A nanobody against isochorismatase family protein YecD

The binder covers a surface of Microbacterium YecD made mostly of loops, with a few helix residues and one from a strand. Aromatic and aliphatic side chains lie there among polar and charged ones. All structures and reported effects on binding come from computation rather than experiment.

Target sequence (possibly one domain of the protein): MIPKDPSGVSPDAALLVIDLQRGTAANPFVTPIEDVVAHAGRLATAFRAHGMPVAVATFALGGAPGRSEPEGFGDALPEVGEGPEDLRVTRTAWSAFSGTDLDQQLRARGIHRLVVVGVATSIGVESTLRDAHDRGYELVVVADAVTDLAAETHENSIGRIFPMMAQVVEAAELLTALDIRP

Starting nanobody: QVQLVESGGGLVQTGDSLRLSCAASGRLSDDDGMGWFRQAPGKERELVAAINWSGSSTYYADFAKGRFTISRDNAKNMLYLRMSSLKPEDTAVYYCAALALPGGFLFYFWVLYWGQGTQVTVSS

This is the structural model for those sequences.
Amino acid sequence: MIPKDPSGVSPDAALLVIDLQRGTAANPFVTPIEDVVAHAGRLATAFRAHGMPVAVATFALGGAPGRSEPEGFGDALPEVGEGPEDLRVTRTAWSAFSGTDLDQQLRARGIHRLVVVGVATSIGVESTLRDAHDRGYELVVVADAVTDLAAETHENSIGRIFPMMAQVVEAAELLTALDIRP
Amino acid sequence: QVQLVESGGGLVQTGDSLRLSCAASGRLSDDDGMGWFRQAPGKERELVAAINWSGSSTYYADFAKGRFTISRDNAKNMLYLRMSSLKPEDTAVYYCAALALPGGFLFYFWVLYWGQGTQVTVSS
Repeated sequence: MIPKDPSGVSPDAALLVIDLQRGTAANPFVTPIEDVVAHAGRLATAFRAHGMPVAVATFALGGAPGRSEPEGFGDALPEVGEGPEDLRVTRTAWSAFSGTDLDQQLRARGIHRLVVVGVATSIGVESTLRDAHDRGYELVVVADAVTDLAAETHENSIGRIFPMMAQVVEAAELLTALDIRP
Repeated sequence: QVQLVESGGGLVQTGDSLRLSCAASGRLSDDDGMGWFRQAPGKERELVAAINWSGSSTYYADFAKGRFTISRDNAKNMLYLRMSSLKPEDTAVYYCAALALPGGFLFYFWVLYWGQGTQVTVSS
């Protein structure tokens, strides 16, 4: 469901952070990951300051027993993951909802709008947006707070897919909307 | 924990061939792929080629198609890149990488481990 609010933000919104974690951050994203993480971190700080929930979703490696895994692979990056009241889910599937209690946690807090940031645009972010759309959430995606491993898939998602189910905004628009209410 | 060590880099002339090797220490999953990336001075690191565990699926960047061949030897825990018809534009540090493939396909990966890189310099 596409939000009709011009600001893209309402009191019943939560920030949903997808896979901004140590294990994914070292990947060759088409946009500097530090810019994405900086935008996501500023939004997380702003949401917390307004009493709006932050949900941190991380990806866990699945597969064969005994596989080697980099130390701290699943650890959320400090810029987004250090809020003590944040909601947290971990999954092995593509959607943050798949096999998790994310929907239950959000509904328990009266959340029906999601502002989505993270990686990868066409995979975990898009899968989560499609799942949230089918669940009836109003959706906002922050175009300068998502990135992908390929430019073509990123631009297809941002320019063609996401507008069918979400308002596509930049981080500055949301931050201005939150701060303009002194 | 896995360590990746590249070898086989060096200085070659335009038109030469070169074979890079990457030795993996530690255990990778049967679900993992491997890949070669390169980084030229002042440029971002870019994918050159990738291969799944069985070797049944490979990917090549456009600049590598027809000139480079990726292969792996799971019994020896080795990854290879055979580069032919080398050009000055191929000058870069080449990195071996171990890849998680959550969807089982080479286009959706997370780099798990990087090697330290091996320099390839192609002179005119």

Numbering is sequential along each chain and follows no antibody scheme. Every swap is in the binder, and each candidate is compared with the working design, initially the starting nanobody.

(1) L112H, in CDR3, is predicted to weaken binding greatly and is dropped. The leucine rests against target L61, P70 and F73, whereas the histidine variant cannot be placed reliably. A polar ring probably suits this hydrophobic patch poorly.

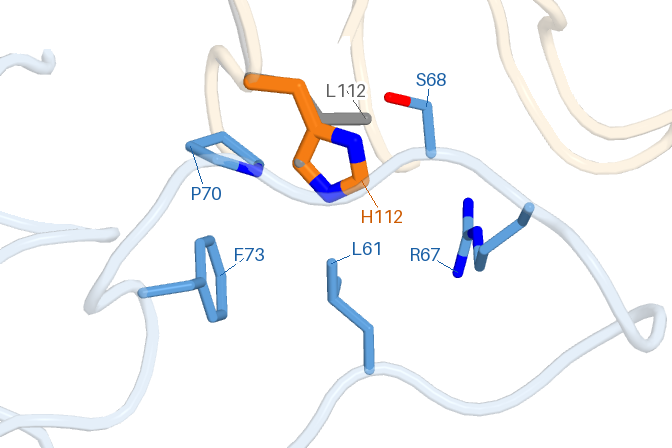
L112H laid onto the earlier design's pose near target L61, P70 and F73, with the old side chain gray, the new one orange and target residues blue. The close-ups each come from a single predicted structure, whose polar contacts are dashed; a bond that most other predictions lack is treated as absent in the text.

(2) A100G with G103S, both in CDR3, is disfavored by the calculation and set aside. Position 100 trades a faint contact with target L61 for one with R67, and the serine sits more closely against target W94. However, binder Y108 leaves W94, binder Y113 stops packing on target E69, and binder W114 loses its hydrogen bond to the target A26 backbone. The pair may shift the loop.

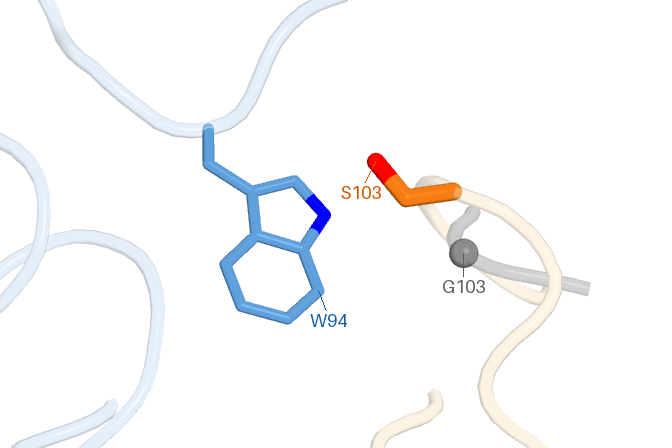
G103S beside target W94.

(3) W110I, in CDR3, leaves predicted binding essentially unchanged and is not kept. The tryptophan spans target T24, N27, F29, F59 and V119, while isoleucine reaches T24, F59 and F73. A smaller hydrophobic side chain apparently suffices, even though binder V111 loses its packing on target N27.

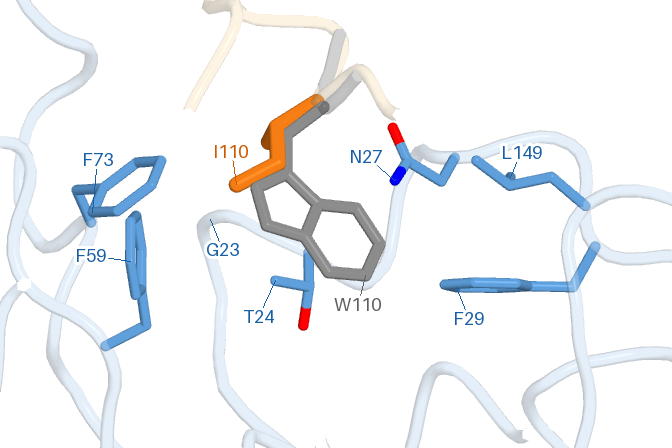
W110I among target T24, N27, F29, F59 and F73.

(4) D32S in CDR1 with F109I in CDR3 comes out behind in the prediction and is discarded. Serine cannot keep the salt bridge to target R67, which passes to binder D31. Isoleucine only grazes target N27 and L149, where phenylalanine lay against L149. Either loss could be responsible.

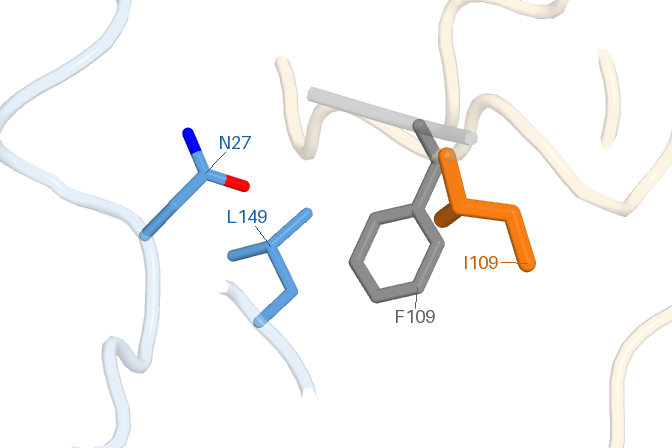
F109I near target N27 and L149.

(5) G103P with W110F, both in CDR3, makes little difference to predicted binding, so the working design stays. Proline gives up a marginal contact with target W94. Phenylalanine keeps target T24 and N27 and adds F73, but loses F29, F59 and V119. Position 110 again seems tolerant of another hydrophobic residue.

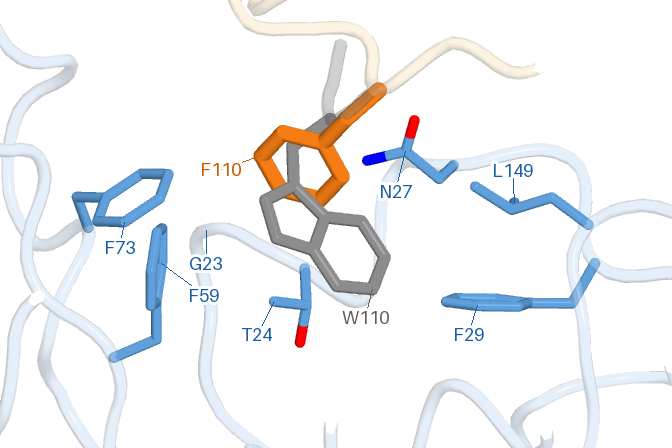
W110F among target T24, N27, F29, F59 and F73.

(6) D32N in CDR1 with Y108D in CDR3 is predicted to destabilize the complex and is not adopted. Binder D31 again takes over the salt bridge to target R67. The new aspartate touches and hydrogen-bonds to target W94 but lacks the tyrosine's contact with I123. A charge near these hydrophobic residues may be costly, though the two swaps cannot be separated.

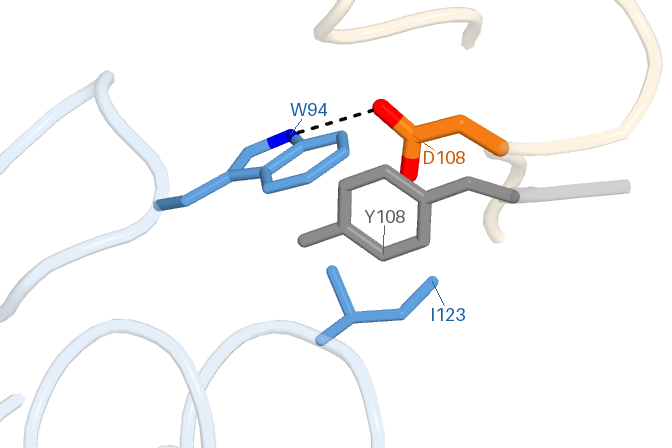
Y108D beside target W94 and I123.

(7) A100Y with P102L, both in CDR3, is predicted to strengthen binding and becomes the working design. Where alanine only brushed target L61, tyrosine lies against F59, L61, G62 and R67 and hydrogen-bonds to the G62 backbone. Position 102 exchanges packing on target F59 for light contact with W94 and I123. The tyrosine, filling space with a ring and a polar tip, is the likelier contributor, but neither swap is tested alone.

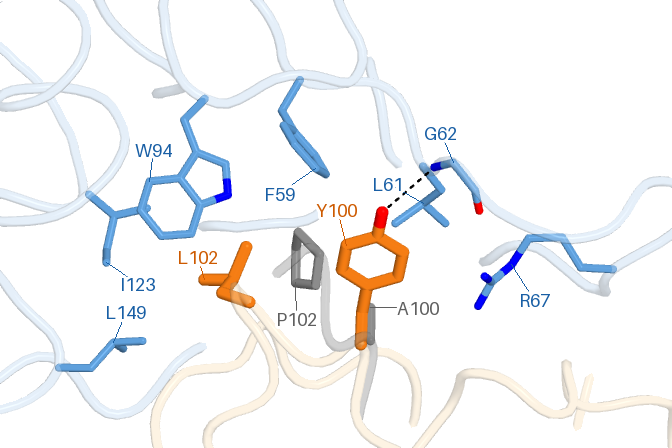
A100Y and P102L with target F59, L61, G62, R67, W94 and I123.

(8) S29G in CDR1 with L112D in CDR3 sharply reduces predicted binding and is dropped. The serine had touched target R67, and the leucine L61, P70 and F73; the variant has no dependable pose. Placing a carboxylate on that nonpolar patch is a plausible cause, although the glycine may contribute.

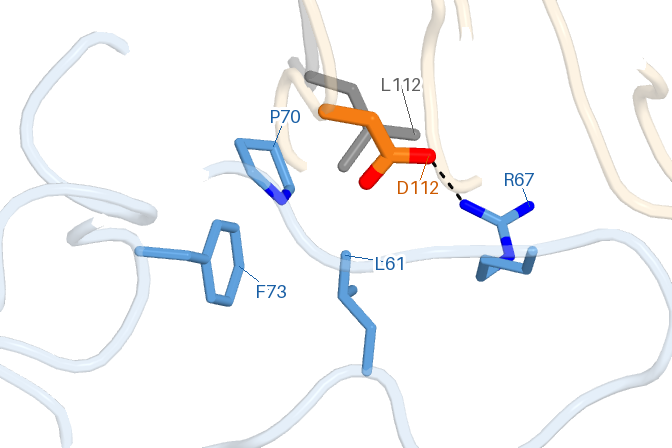
L112D near target L61, R67, P70 and F73.

(9) Y108V with L112N, both in CDR3, is strongly disfavored by the calculation and discarded. The tyrosine had touched target I123 and hydrogen-bonded to T153, and the leucine had covered its hydrophobic patch. No trustworthy placement emerges. Asparagine is close to leucine in size, so its polarity may matter, but the valine's share is unknown.

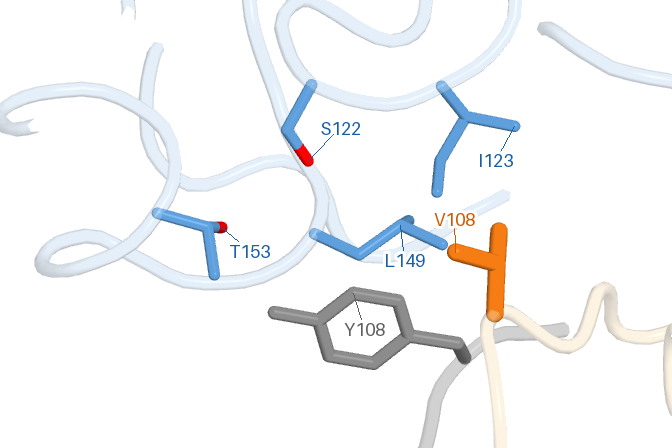
Y108V laid onto the earlier design's pose near target S122, I123, L149 and T153.

(10) F109R, in CDR3, comes out ahead in the prediction and is carried forward. Both side chains make only glancing contact with target N27 and L149, so the local contacts do not explain the gain. Elsewhere, binder L102 settles against target W94 and I123 and binder F37 against target P28, while binder Y108 stops packing on target T153. The benefit may be indirect.

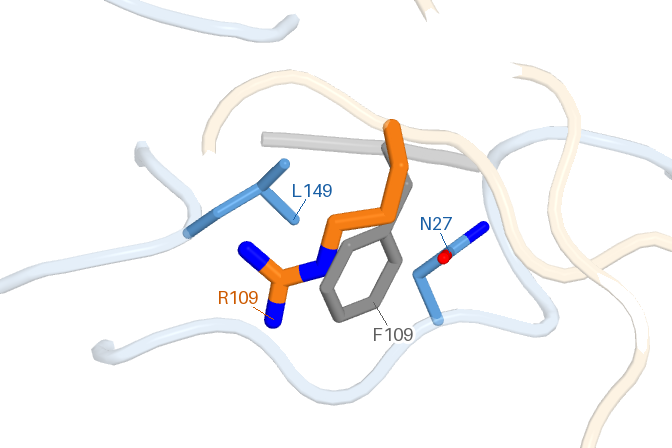
F109R near target N27 and L149.

(11) S57T, in CDR2, has no appreciable effect on predicted binding and is not retained. Neither residue makes lasting contact with the target, consistent with a conservative change away from the interface.

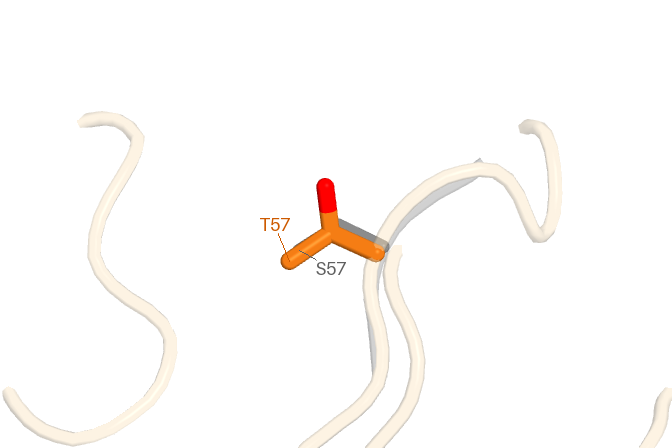
S57T, with no target residue close enough to be drawn.

(12) Y100H with Y113I, both in CDR3, is predicted to destabilize the complex severely and is set aside. Histidine keeps only a faint contact with target F59, losing the tyrosine's wider packing and its bond to G62. Isoleucine still touches target P70 but, lacking a hydroxyl, loses the hydrogen bonds to S68 and the E69 backbone. Binder D32 also loses its salt bridge, and binder R27 approaches the like-charged target R67. Any of these changes may contribute.

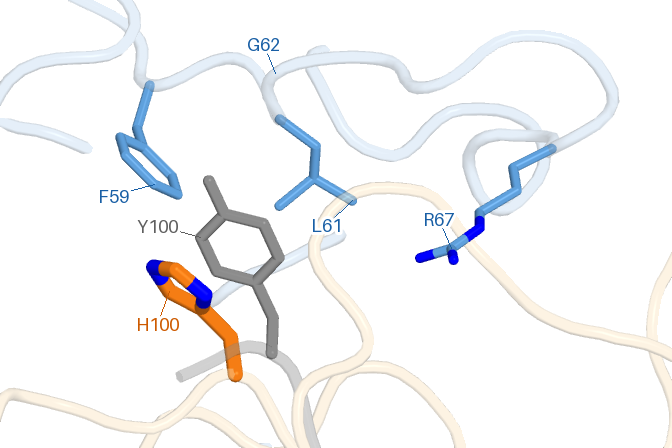
Y100H near target F59, L61, G62 and R67.

(13) L112W, in CDR3, falls far behind in the prediction and is dropped. Tryptophan touches target L61 and R67 but gives up P70 and F73. Binder Y100 loses its bond to target G62, and binder L102 leaves target F59. Hydrophobic character alone seems insufficient, as the large ring probably fits poorly and displaces its neighbors.

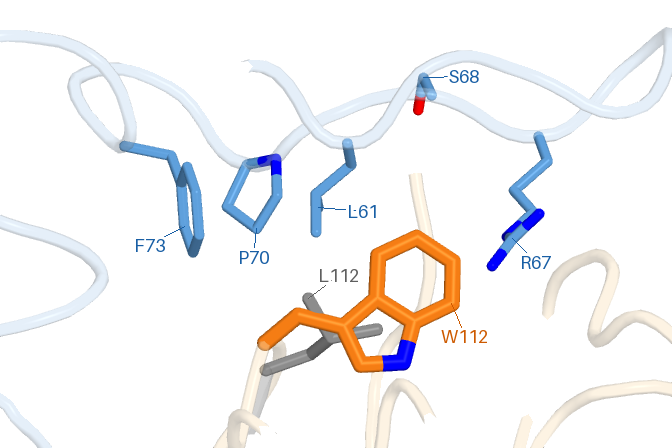
L112W among target L61, R67, S68, P70 and F73.

(14) W53Y in CDR2 with G104I in CDR3 is favored by the calculation and becomes the working design. Neither position contacts the target consistently, before or after. Binder F107 gains packing on target L149, while binder L102 loses packing on target W94. A change in loop shape is possible, but the contacts give no clear explanation and credit neither swap individually.

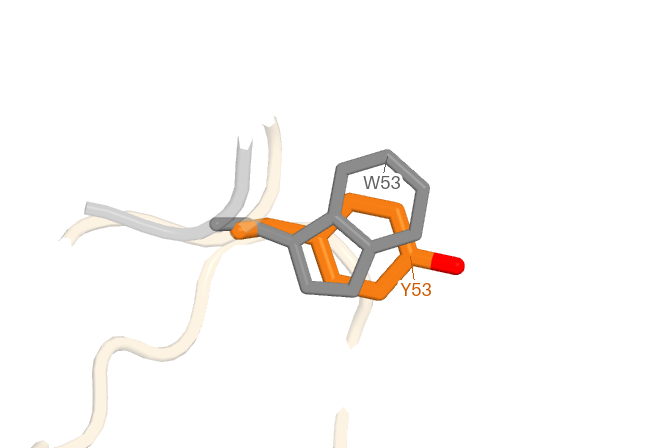
W53Y, with no target residue close enough to be drawn.

(15) D32T in CDR1 with L112D in CDR3 is predicted to weaken binding drastically and is discarded. The pair removes both the charge that paired with target R67 and the leucine on target L61, P70 and F73. The pose is again unresolved, as with every small polar or charged replacement at 112.

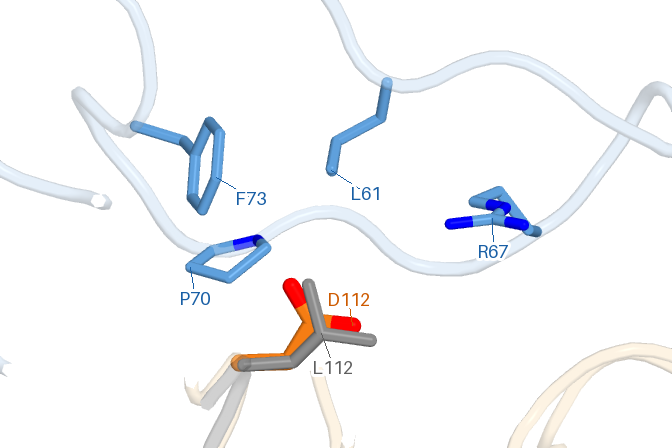
L112D laid onto the earlier design's pose near target L61, R67, P70 and F73.

(16) D32N in CDR1 with L102Y in CDR3 greatly reduces predicted binding and is not kept. The salt bridge to target R67 moves to binder D31. Tyrosine packs against target F59, W94 and I123, but the leucine's backbone hydrogen bond to W94 disappears. Binder Y100, F107 and W110 lose packing on target G62, L149 and F73, respectively. Crowding by the larger ring may add to the effect of losing D32.

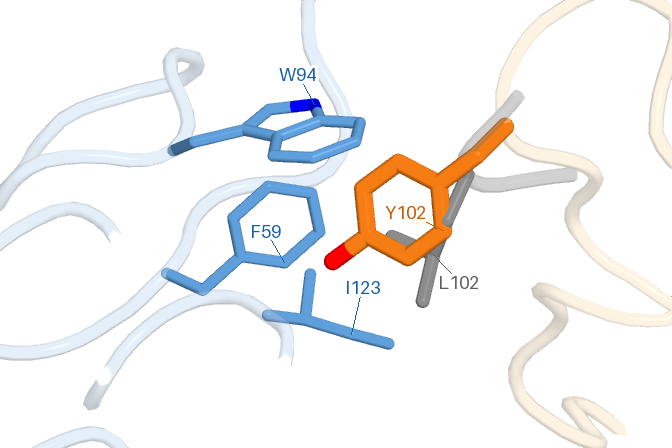
L102Y among target F59, W94 and I123.

The best design overall is candidate 14, carrying W53Y, A100Y, P102L, G104I and F109R. It has a confidently modelled interface and is predicted to bind far better than the starting nanobody.

Final sequence: QVQLVESGGGLVQTGDSLRLSCAASGRLSDDDGMGWFRQAPGKERELVAAINYSGSSTYYADFAKGRFTISRDNAKNMLYLRMSSLKPEDTAVYYCAALYLLGIFLFYRWVLYWGQGTQVTVSS

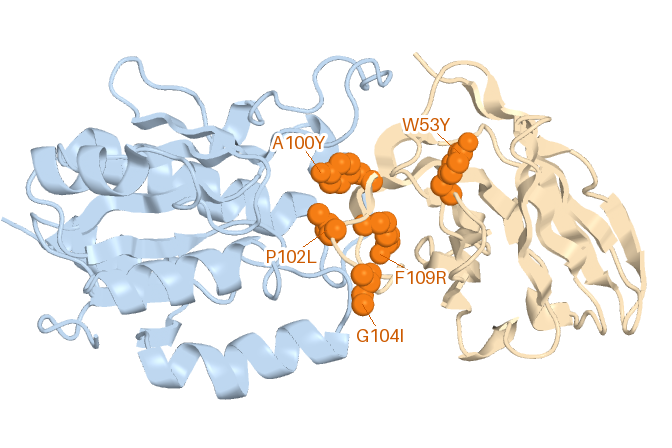
The whole final complex, with the target pale blue, the binder pale orange and side chains that differ from the start as orange spheres.

On this target, the predictions favor an interface carried mainly by CDR3. The clearest preference is for leucine at binder 112, against target L61, P70 and F73; every candidate with a polar, charged or bulky replacement is strongly disfavored. Binder 110 accepts hydrophobic side chains of several sizes near target T24, and binder 109 favors arginine over phenylalanine for unclear reasons.

Evidence from paired swaps is less direct. It favors tyrosine at binder 100 to cover target F59, L61 and G62, leucine at 102 near target F59 and I123, tyrosine at 108 against target I123, and tyrosine at 113 to bond with target S68 and E69. It also favors aspartate at 32 opposite target R67, since every candidate lacking it comes out behind, even when binder D31 supplies the bridge. The calculations argue against removing these polar anchors, adding a ring at 102 or putting charge on the hydrophobic patches.